# Fitting a helical minibinder to a copper amine oxidase N-terminal domain

How does a bundle of helices grip a surface that is partly oily and partly charged? This site, on a copper amine oxidase N-terminal domain-containing protein, combines strands bearing nonpolar side chains with loops rich in aspartate. A binder has to cover the former without leaving buried charges unpaired.

Target sequence: MKTKFAFLVCMIFMFVFSSTSNAATSVRVVVSGKDVTEQYKPLMVKGVVFVPADAFNATPDLKFGFAPGTIDKLIIYESNEKTVYFTVGNSKVNFDDTTIKAKNPPFIKNKITYVPLRLVAQTFDCVVNWDQKTKTVHIKRK

Starting binder, 91 residues: MLSKEELREKIKELKPKLKTSKQRREFIKKMKKHMRKQGASIVERGLLHMAITSKDDPEKEKEYIDEFVKVLKKNPKIRKKFLELAKKYGV

In silico complex, binder last:
Amino acid sequence: MKTKFAFLVCMIFMFVFSSTSNAATSVRVVVSGKDVTEQYKPLMVKGVVFVPADAFNATPDLKFGFAPGTIDKLIIYESNEKTVYFTVGNSKVNFDDTTIKAKNPPFIKNKITYVPLRLVAQTFDCVVNWDQKTKTVHIKRK
Amino acid sequence: MLSKEELREKIKELKPKLKTSKQRREFIKKMKKHMRKQGASIVERGLLHMAITSKDDPEKEKEYIDEFVKVLKKNPKIRKKFLELAKKYGV
């Protein structure tokens, strides 16, 4: 039957388009109201958003430092109030007087140091909002 | 001027004499304040912190001490302040 065959083909097209559309979706990053996605291209790894470690330089009062000559490649974030230390490949986050465990450690890919977004937001009390419709993460200091 | 090895030994002697977390935090705070005044970078100040607080992994501890020794050797005013504060703990 022409009508039944055409309906089945239409259903197949809808599944194919949906799959292709989902595979093309990428994460955007907005820092203090400015979209910085092209400058600080994020990565999604197993549902976790990673950003270049220096992406938070666009955040007021937050400074980034990196000591790649150490065994664990020390990553440093400093605000006016506190300093926090991360190490590449290590889930432990060292504050001045506490240590927390992050699920996903920082890593290096193509000479870019990536940090898990939630990890940095947690350490500096940043406001992080996820917009599901636009696949956009919004970050600002409190 | 103290040698690299002498500075390493001063740091190793100091660390167990900073017996409490409060003592370590106060030593680091005073040193960082002075280091900021001397224009020390965020990395240089971080190496101080890690040299003082690292203790569960001897290889990492040695590396942070060695890196902080380089900071002390390059920065006479920072070195002087470090030794001055260390003396207050019997070093």
């Amino acid at each position: 039957m022409k009508t039944k065959f055409a309906f089945l083909v239409c259903m197949i097209f809808m599944f194919v388009f949906s799959s292709t559309s989902n595979a093309a979706t990428s994460v955007r990053v907005v820092v203090s109201g400015k979209d910085v996605t092209e400058q600080y291209k994020p990565l999604m790894v197993k549902g976790v958003v990673f950003v270049p470690a220096d992406a938070f330089n666009a955040t007021p009062d937050l400074k980034f430092g990196f000591a790649p000559g150490t065994i664990d490649k020390l990553i440093i974030y400093e605000s006016n109030e506190k300093t926090v230390y991360f190490t590449v490949g290590n889930s432990k986050v060292n504050f001045d007087d506490t240590t927390i465990k992050a699920k996903n450690p920082p890593f290096i890919k193509n000479k870019i140091t990536y940090v898990p977004l939630r990890l940095v937001a947690q350490t500096f009390d940043c406001v992080v909002n996820w917009d599901q419709k636009t696949k956009t993460v919004h970050i600002k200091r409190k | 001027m103290l040698s690299k090895e002498e500075l390493r030994e001063k740091i190793k002697e100091l660390k167990p004499k900073l017996k409490t977390s409060k003592q370590r935090r106060e030593f680091i705070k005073k040193m960082k304040k002075h280091m900021r005044k001397q224009g020390a970078s965020i990395v240089e100040r971080g190496l101080l912190h890690m040299a003082i607080t690292s203790k569960d992994d001897p290889e990492k501890e040695k590396e942070y001490i060695d890196e902080f020794v380089k900071v002390l050797k390059k920065n006479p005013k920072i070195r002087k302040k470090f030794l001055e504060l260390a003396k207050k703990y019997g070093v």

All structures and binding effects here are computed predictions, not measurements. Each variant carries replacements in the binder and is compared with the baseline, the best design so far.

## Helices 3 and 4 against the strands and loop

The first variant pairs L47Y with H49Y on helix 3. Leu47 only grazes target Thr70, while His49 rests on target Tyr85 and Asp96. The pair scores above the starting design and becomes the baseline. Tyr47 now lies on target Ala67, and Tyr49 on Tyr85 and Asn94. The larger rings probably cover the strands better, though neither can take sole credit.

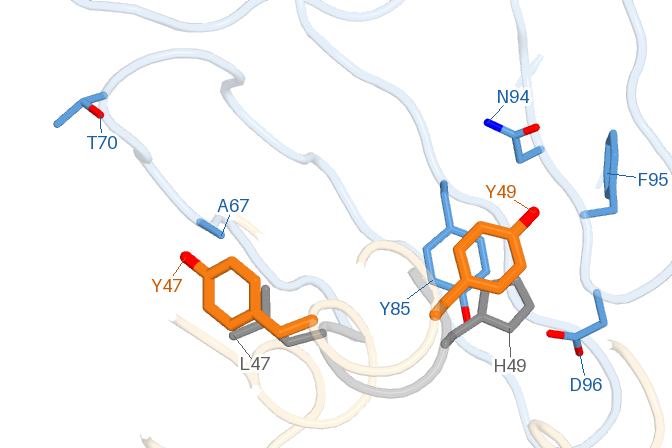
L47Y and H49Y near target Ala67, Thr70, Tyr85 and Asn94, with old side chains gray, new ones orange and target residues blue. Here and below, any dashes link polar atoms that lie close in one sampled model; only those that persist from model to model count as bonds in the text.

E63K reverses a charge on helix 4, where Glu63 lies along target Gly69, Thr70 and Ile71 and hydrogen-bonds to the loop's backbone. It underperforms badly in silico. Lys63 keeps only Ile71, and binder Lys60 and Tyr64 lose some packing too. A long, positive side chain may sit poorly against this loop.

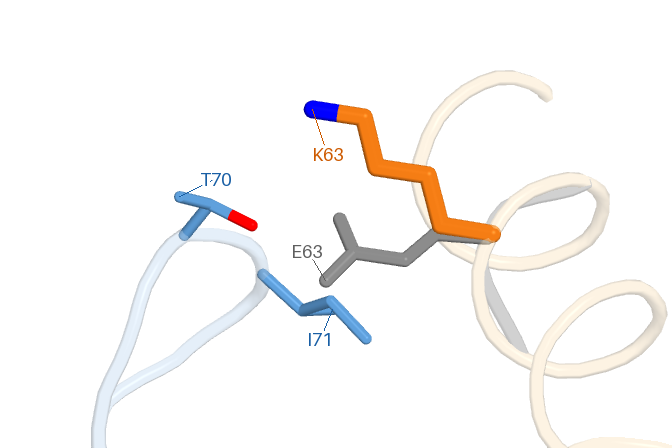
E63K beside target Thr70 and Ile71, with the old binder laid onto the new pose.

I42L swaps isomers at a helix 3 position touching target Lys63, Phe64, Gly65, Ile76 and Glu78. By the score, the variant is far inferior. Leucine reaches the same residues, and although binder Glu63 slips off target Thr70, the contacts do not explain so large a drop.

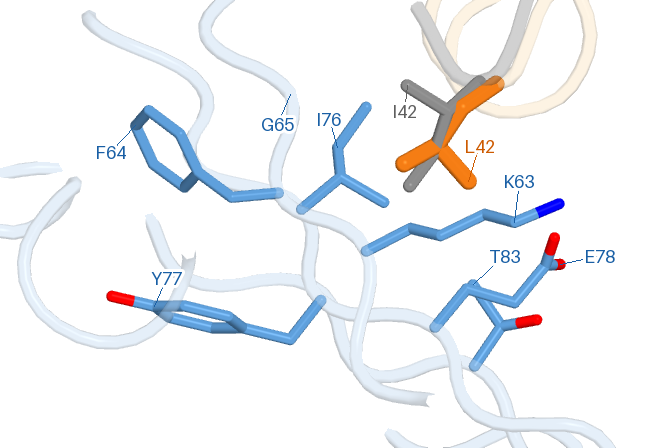
I42L among target Lys63, Phe64, Gly65, Ile76 and Glu78.

Next door, V43E puts an acid where valine covers target Gly65 and Ala67. This scores far below the baseline, and no reliable binding pose emerges. Burying a carboxylate against residues with no charge to offer is the likely cost.

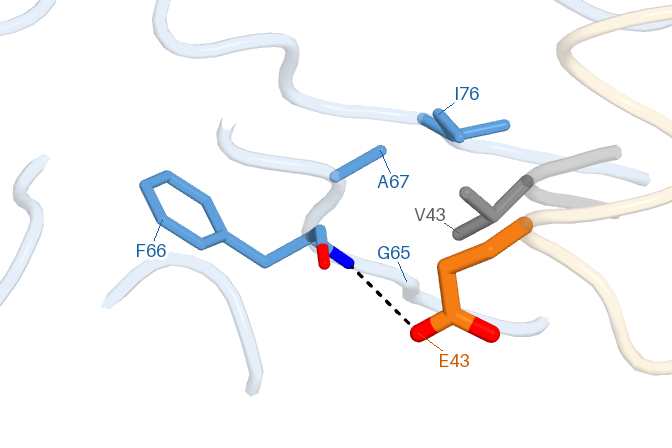
V43E facing target Gly65 and Ala67.

G46L adds a side chain where glycine only brushes target Leu74, Ile76 and Tyr85. The variant underperforms heavily in silico. Leu46 does pack against Leu74 and Ile76, but binder Val43 loses target Gly65, Tyr47 loses Ala67, and Lys32 loses its hydrogen bond to Tyr85. The added bulk may wedge the helix away from the sheet.

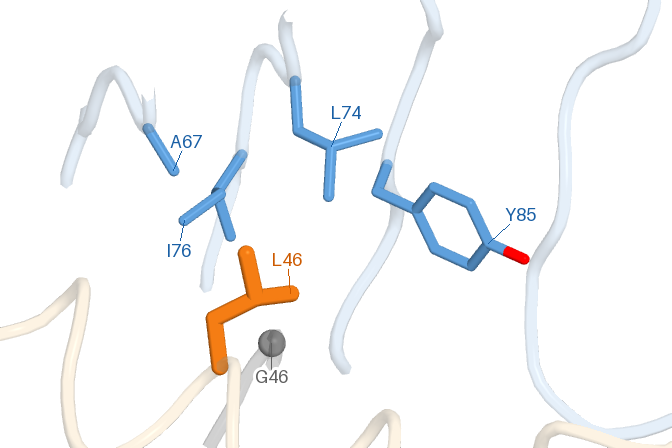
G46L opposite target Leu74, Ile76 and Tyr85.

## Helix 2 and the middle of the sheet

R25A and Y47K together replace a helix 2 arginine lying against target Asp96 and Asp97 and the tyrosine on target Ala67. The result scores far below the baseline, with no dependable pose. Removing a positive charge from an acidic loop could hurt, as could adding one over a nonpolar spot; this variant cannot separate the two.

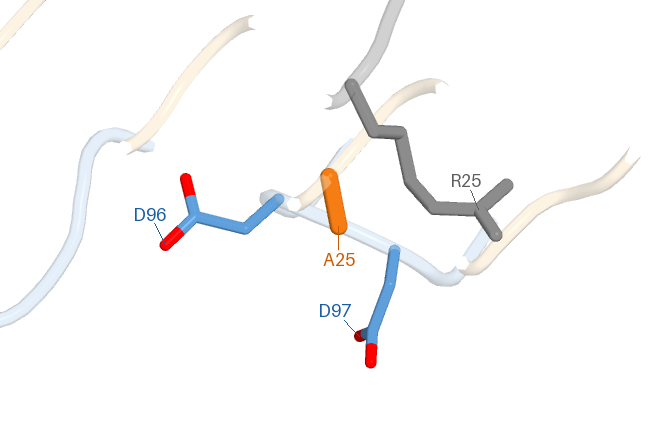
R25A near target Asp96 and Asp97.

M50I changes a helix 3 methionine that rests on target Leu74. It outperforms the baseline in silico and is carried forward. Ile50 packs on target Ile76 and Tyr85 instead, and binder Ser21 gains a hydrogen bond to target Asp97, though a few other contacts lapse. A compact side chain branching close to the backbone plausibly seats the helix better.

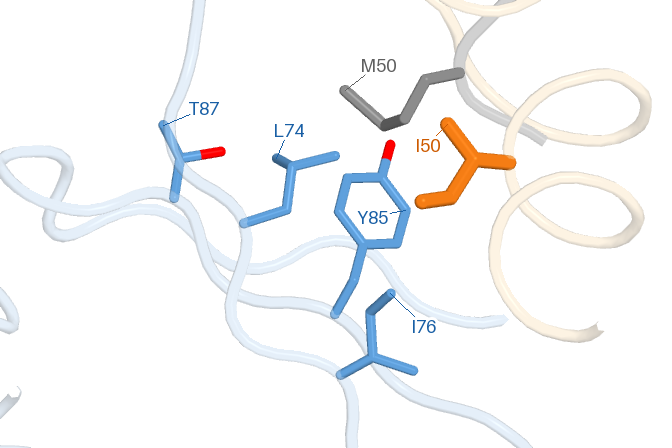
M50I beside target Leu74, Ile76 and Tyr85.

R36I removes a helix 2 arginine that forms a salt bridge with target Glu78. The score is essentially unchanged, so Arg36 stays. Isoleucine makes no lasting target contact, while binder Asp56 picks up a salt bridge to target Lys92. Binder Lys32 and Arg45 also serve Glu78, which may make Arg36 dispensable.

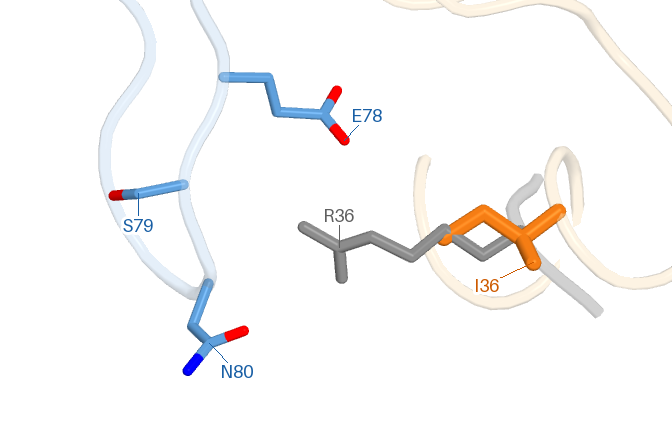
R36I near target Glu78, Ser79 and Asn80.

E26K flips the charge of a helix 2 glutamate with no persistent target contact. It scores level with the baseline and is not kept. The lysine finds no partner either, which probably accounts for the tie.

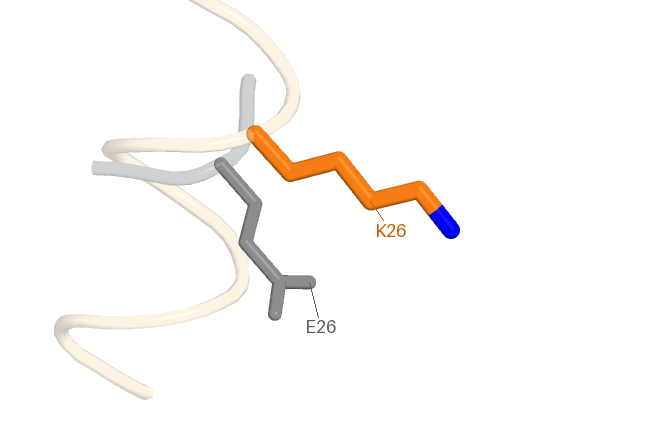
E26K, with no target residue close enough to be drawn.

I42R brings a charge to the position where isoleucine now touches target Lys63, Phe64, Gly65 and Glu78. The variant performs about equally in silico, and Ile42 remains. Arg42 packs on Gly65 and Ala67 and forms a salt bridge and a backbone hydrogen bond with Glu78. Binder Val43 loses Gly65 and Tyr47 loses Ala67, so gains and losses may cancel.

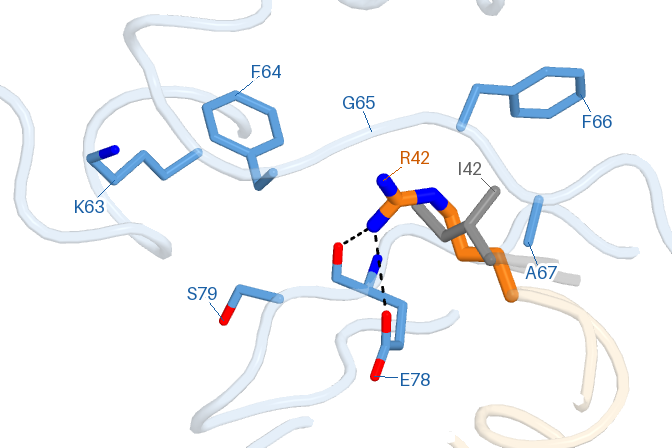
I42R near target Gly65, Ala67 and Glu78.

## The aromatic positions and their partners

S21G with Y47K removes both the serine's hydrogen bond to target Asp97 and the ring on target Ala67. The combination is far inferior by the score and has no convincing pose. Y47K is common to two such results, which casts suspicion on it without isolating it.

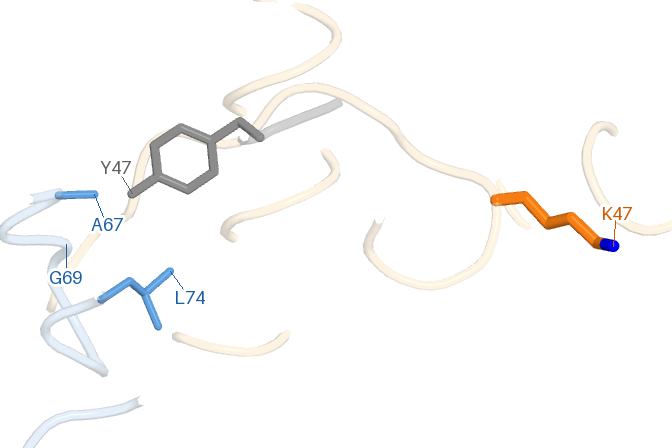
Y47K near target Ala67, Gly69 and Leu74, with the variant laid onto the earlier design's pose.

Y47T and Y64L replace the same ring and a helix 4 tyrosine that hydrogen-bonds to target Asp72. This variant falls far below the baseline's score, and its placement is uncertain. Threonine offers less surface to cover Ala67, and leucine cannot make the hydrogen bond; either could matter.

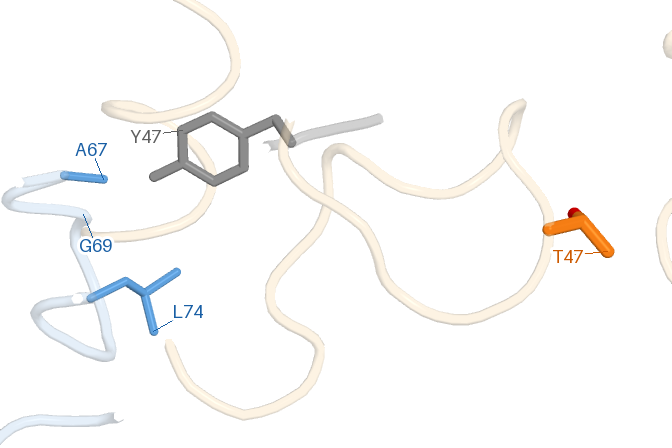
Y47T near target Ala67, Gly69 and Leu74, with the variant laid onto the earlier design's pose.

Y47S and Y49H alter both helix 3 tyrosines. Tyr47 covers target Ala67, while Tyr49 now lies on target Thr83 and Tyr85 and hydrogen-bonds to the Asp96 backbone. The pair underperforms sharply in silico, again without a trustworthy pose. The starting design docks with His49, so serine at 47 is the likelier culprit, though that remains an inference.

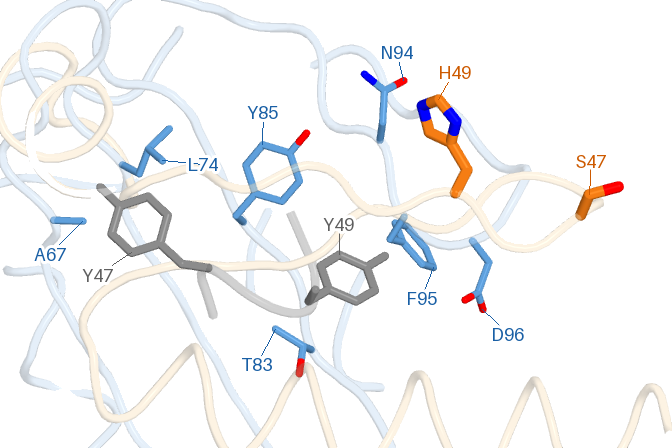
Y47S and Y49H near target Ala67, Thr83, Tyr85 and Asp96, with the variant laid onto the earlier design's pose.

K32Y and Y49R change that same Tyr49 along with a helix 2 lysine, which pairs with target Glu78 and hydrogen-bonds to Thr83. Together they score far below the baseline. Tyr32 hardly reaches either partner, and Arg49 gains a salt bridge to target Asp96 but leaves Tyr85. The new charge pair apparently cannot repay the combined losses.

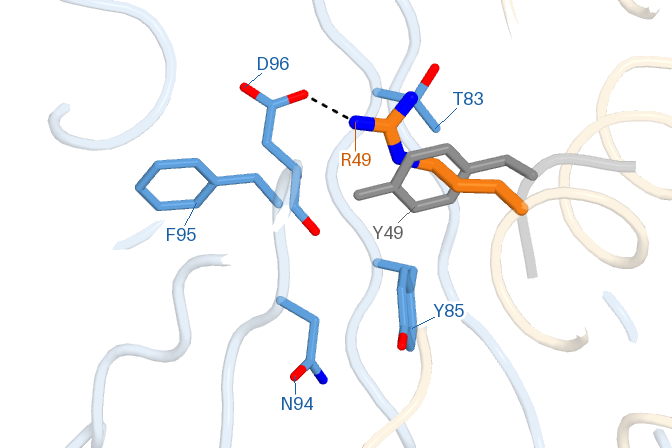
Y49R near target Thr83, Tyr85 and Asp96.

## Side-chain shape along helices 3 and 4

E63A shortens the glutamate, which at this point hydrogen-bonds to target Thr70 and touches Ile71. The variant is superior by the score and becomes the baseline. Ala63 keeps only Ile71. Lysine kept that contact too, so the advantage may lie in being small, uncharged and helix-friendly.

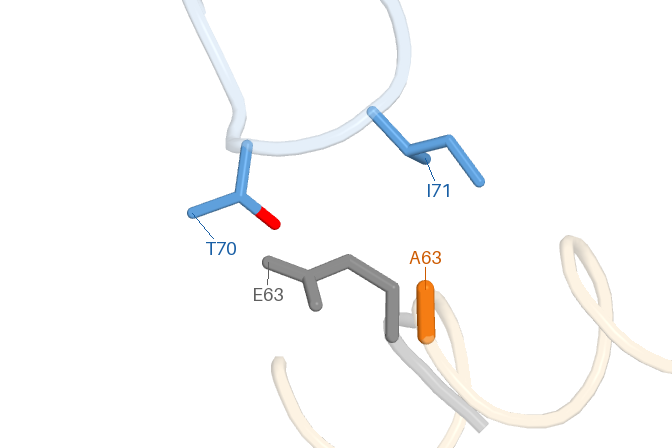
E63A beside target Thr70 and Ile71.

I42V trims a methyl group from the isoleucine on target Lys63, Phe64, Gly65 and Glu78. It scores on a par with the baseline and is not adopted. Valine gives up only Glu78, suggesting that this particular contact contributes little.

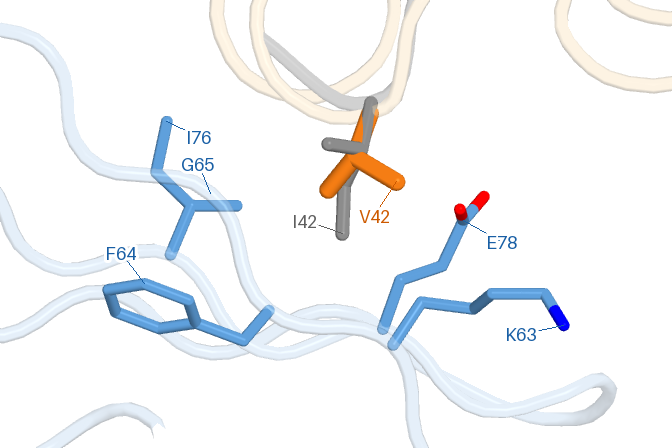
I42V near target Lys63, Phe64, Gly65 and Glu78.

I50L moves the branch point of the side chain now resting on target Tyr85. In silico, it underperforms by a wide margin. Leu50 shifts to target Leu74, where methionine sat, while binder Arg25 loses its salt bridge to target Asp96 and Val43 loses Gly65. Isoleucine's shape, more than oiliness alone, seems to set the fit.

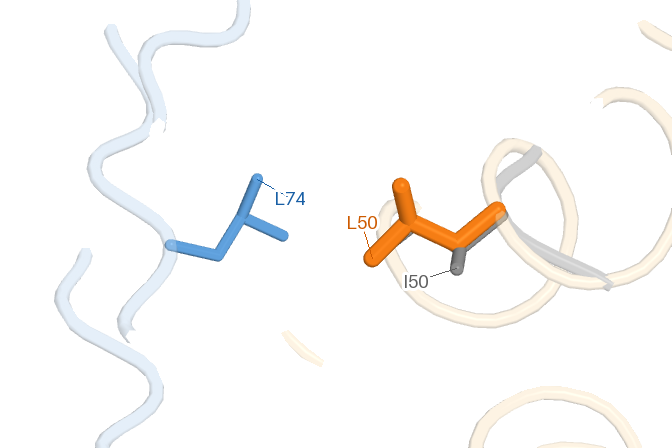
I50L beside target Leu74, with the old binder laid onto the new pose.

## What this surface asks of a binder

The best design carries L47Y, H49Y, M50I and E63A. It scores far above the start, with a confidently predicted interface.

Final sequence: MLSKEELREKIKELKPKLKTSKQRREFIKKMKKHMRKQGASIVERGYLYIAITSKDDPEKEKAYIDEFVKVLKKNPKIRKKFLELAKKYGV

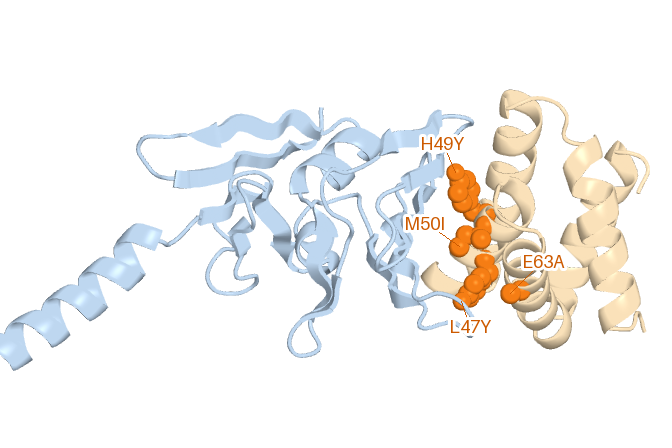
The final complex, with the target pale blue, the binder pale orange and side chains that differ from the start as orange spheres.

The predictions favor a close-fitting helix 3 on the target's strands: valine at binder position 43 over Gly65 and Ala67, glycine at 46, and isoleucine at 50 against Tyr85. Tyrosines at 47 and 49 are also favored, although they were only ever changed alongside other residues. Position 42 accepts isoleucine, valine or arginine.

Around this core, the modelled binder meets target acids with polar and positive groups: Ser21, Arg24 and Arg25 at Asp96 and Asp97; Lys32, Arg45 and the replaceable Arg36 at Glu78; and Lys60 and Tyr64 at Asp72. Against target Ile71, a small alanine at 63 is preferred.

The predictions argue against an acid at 43, bulk at 46, lysine at 63 and leucine at 42 or 50. Less certainly, they also disfavor small polar or charged residues at 47.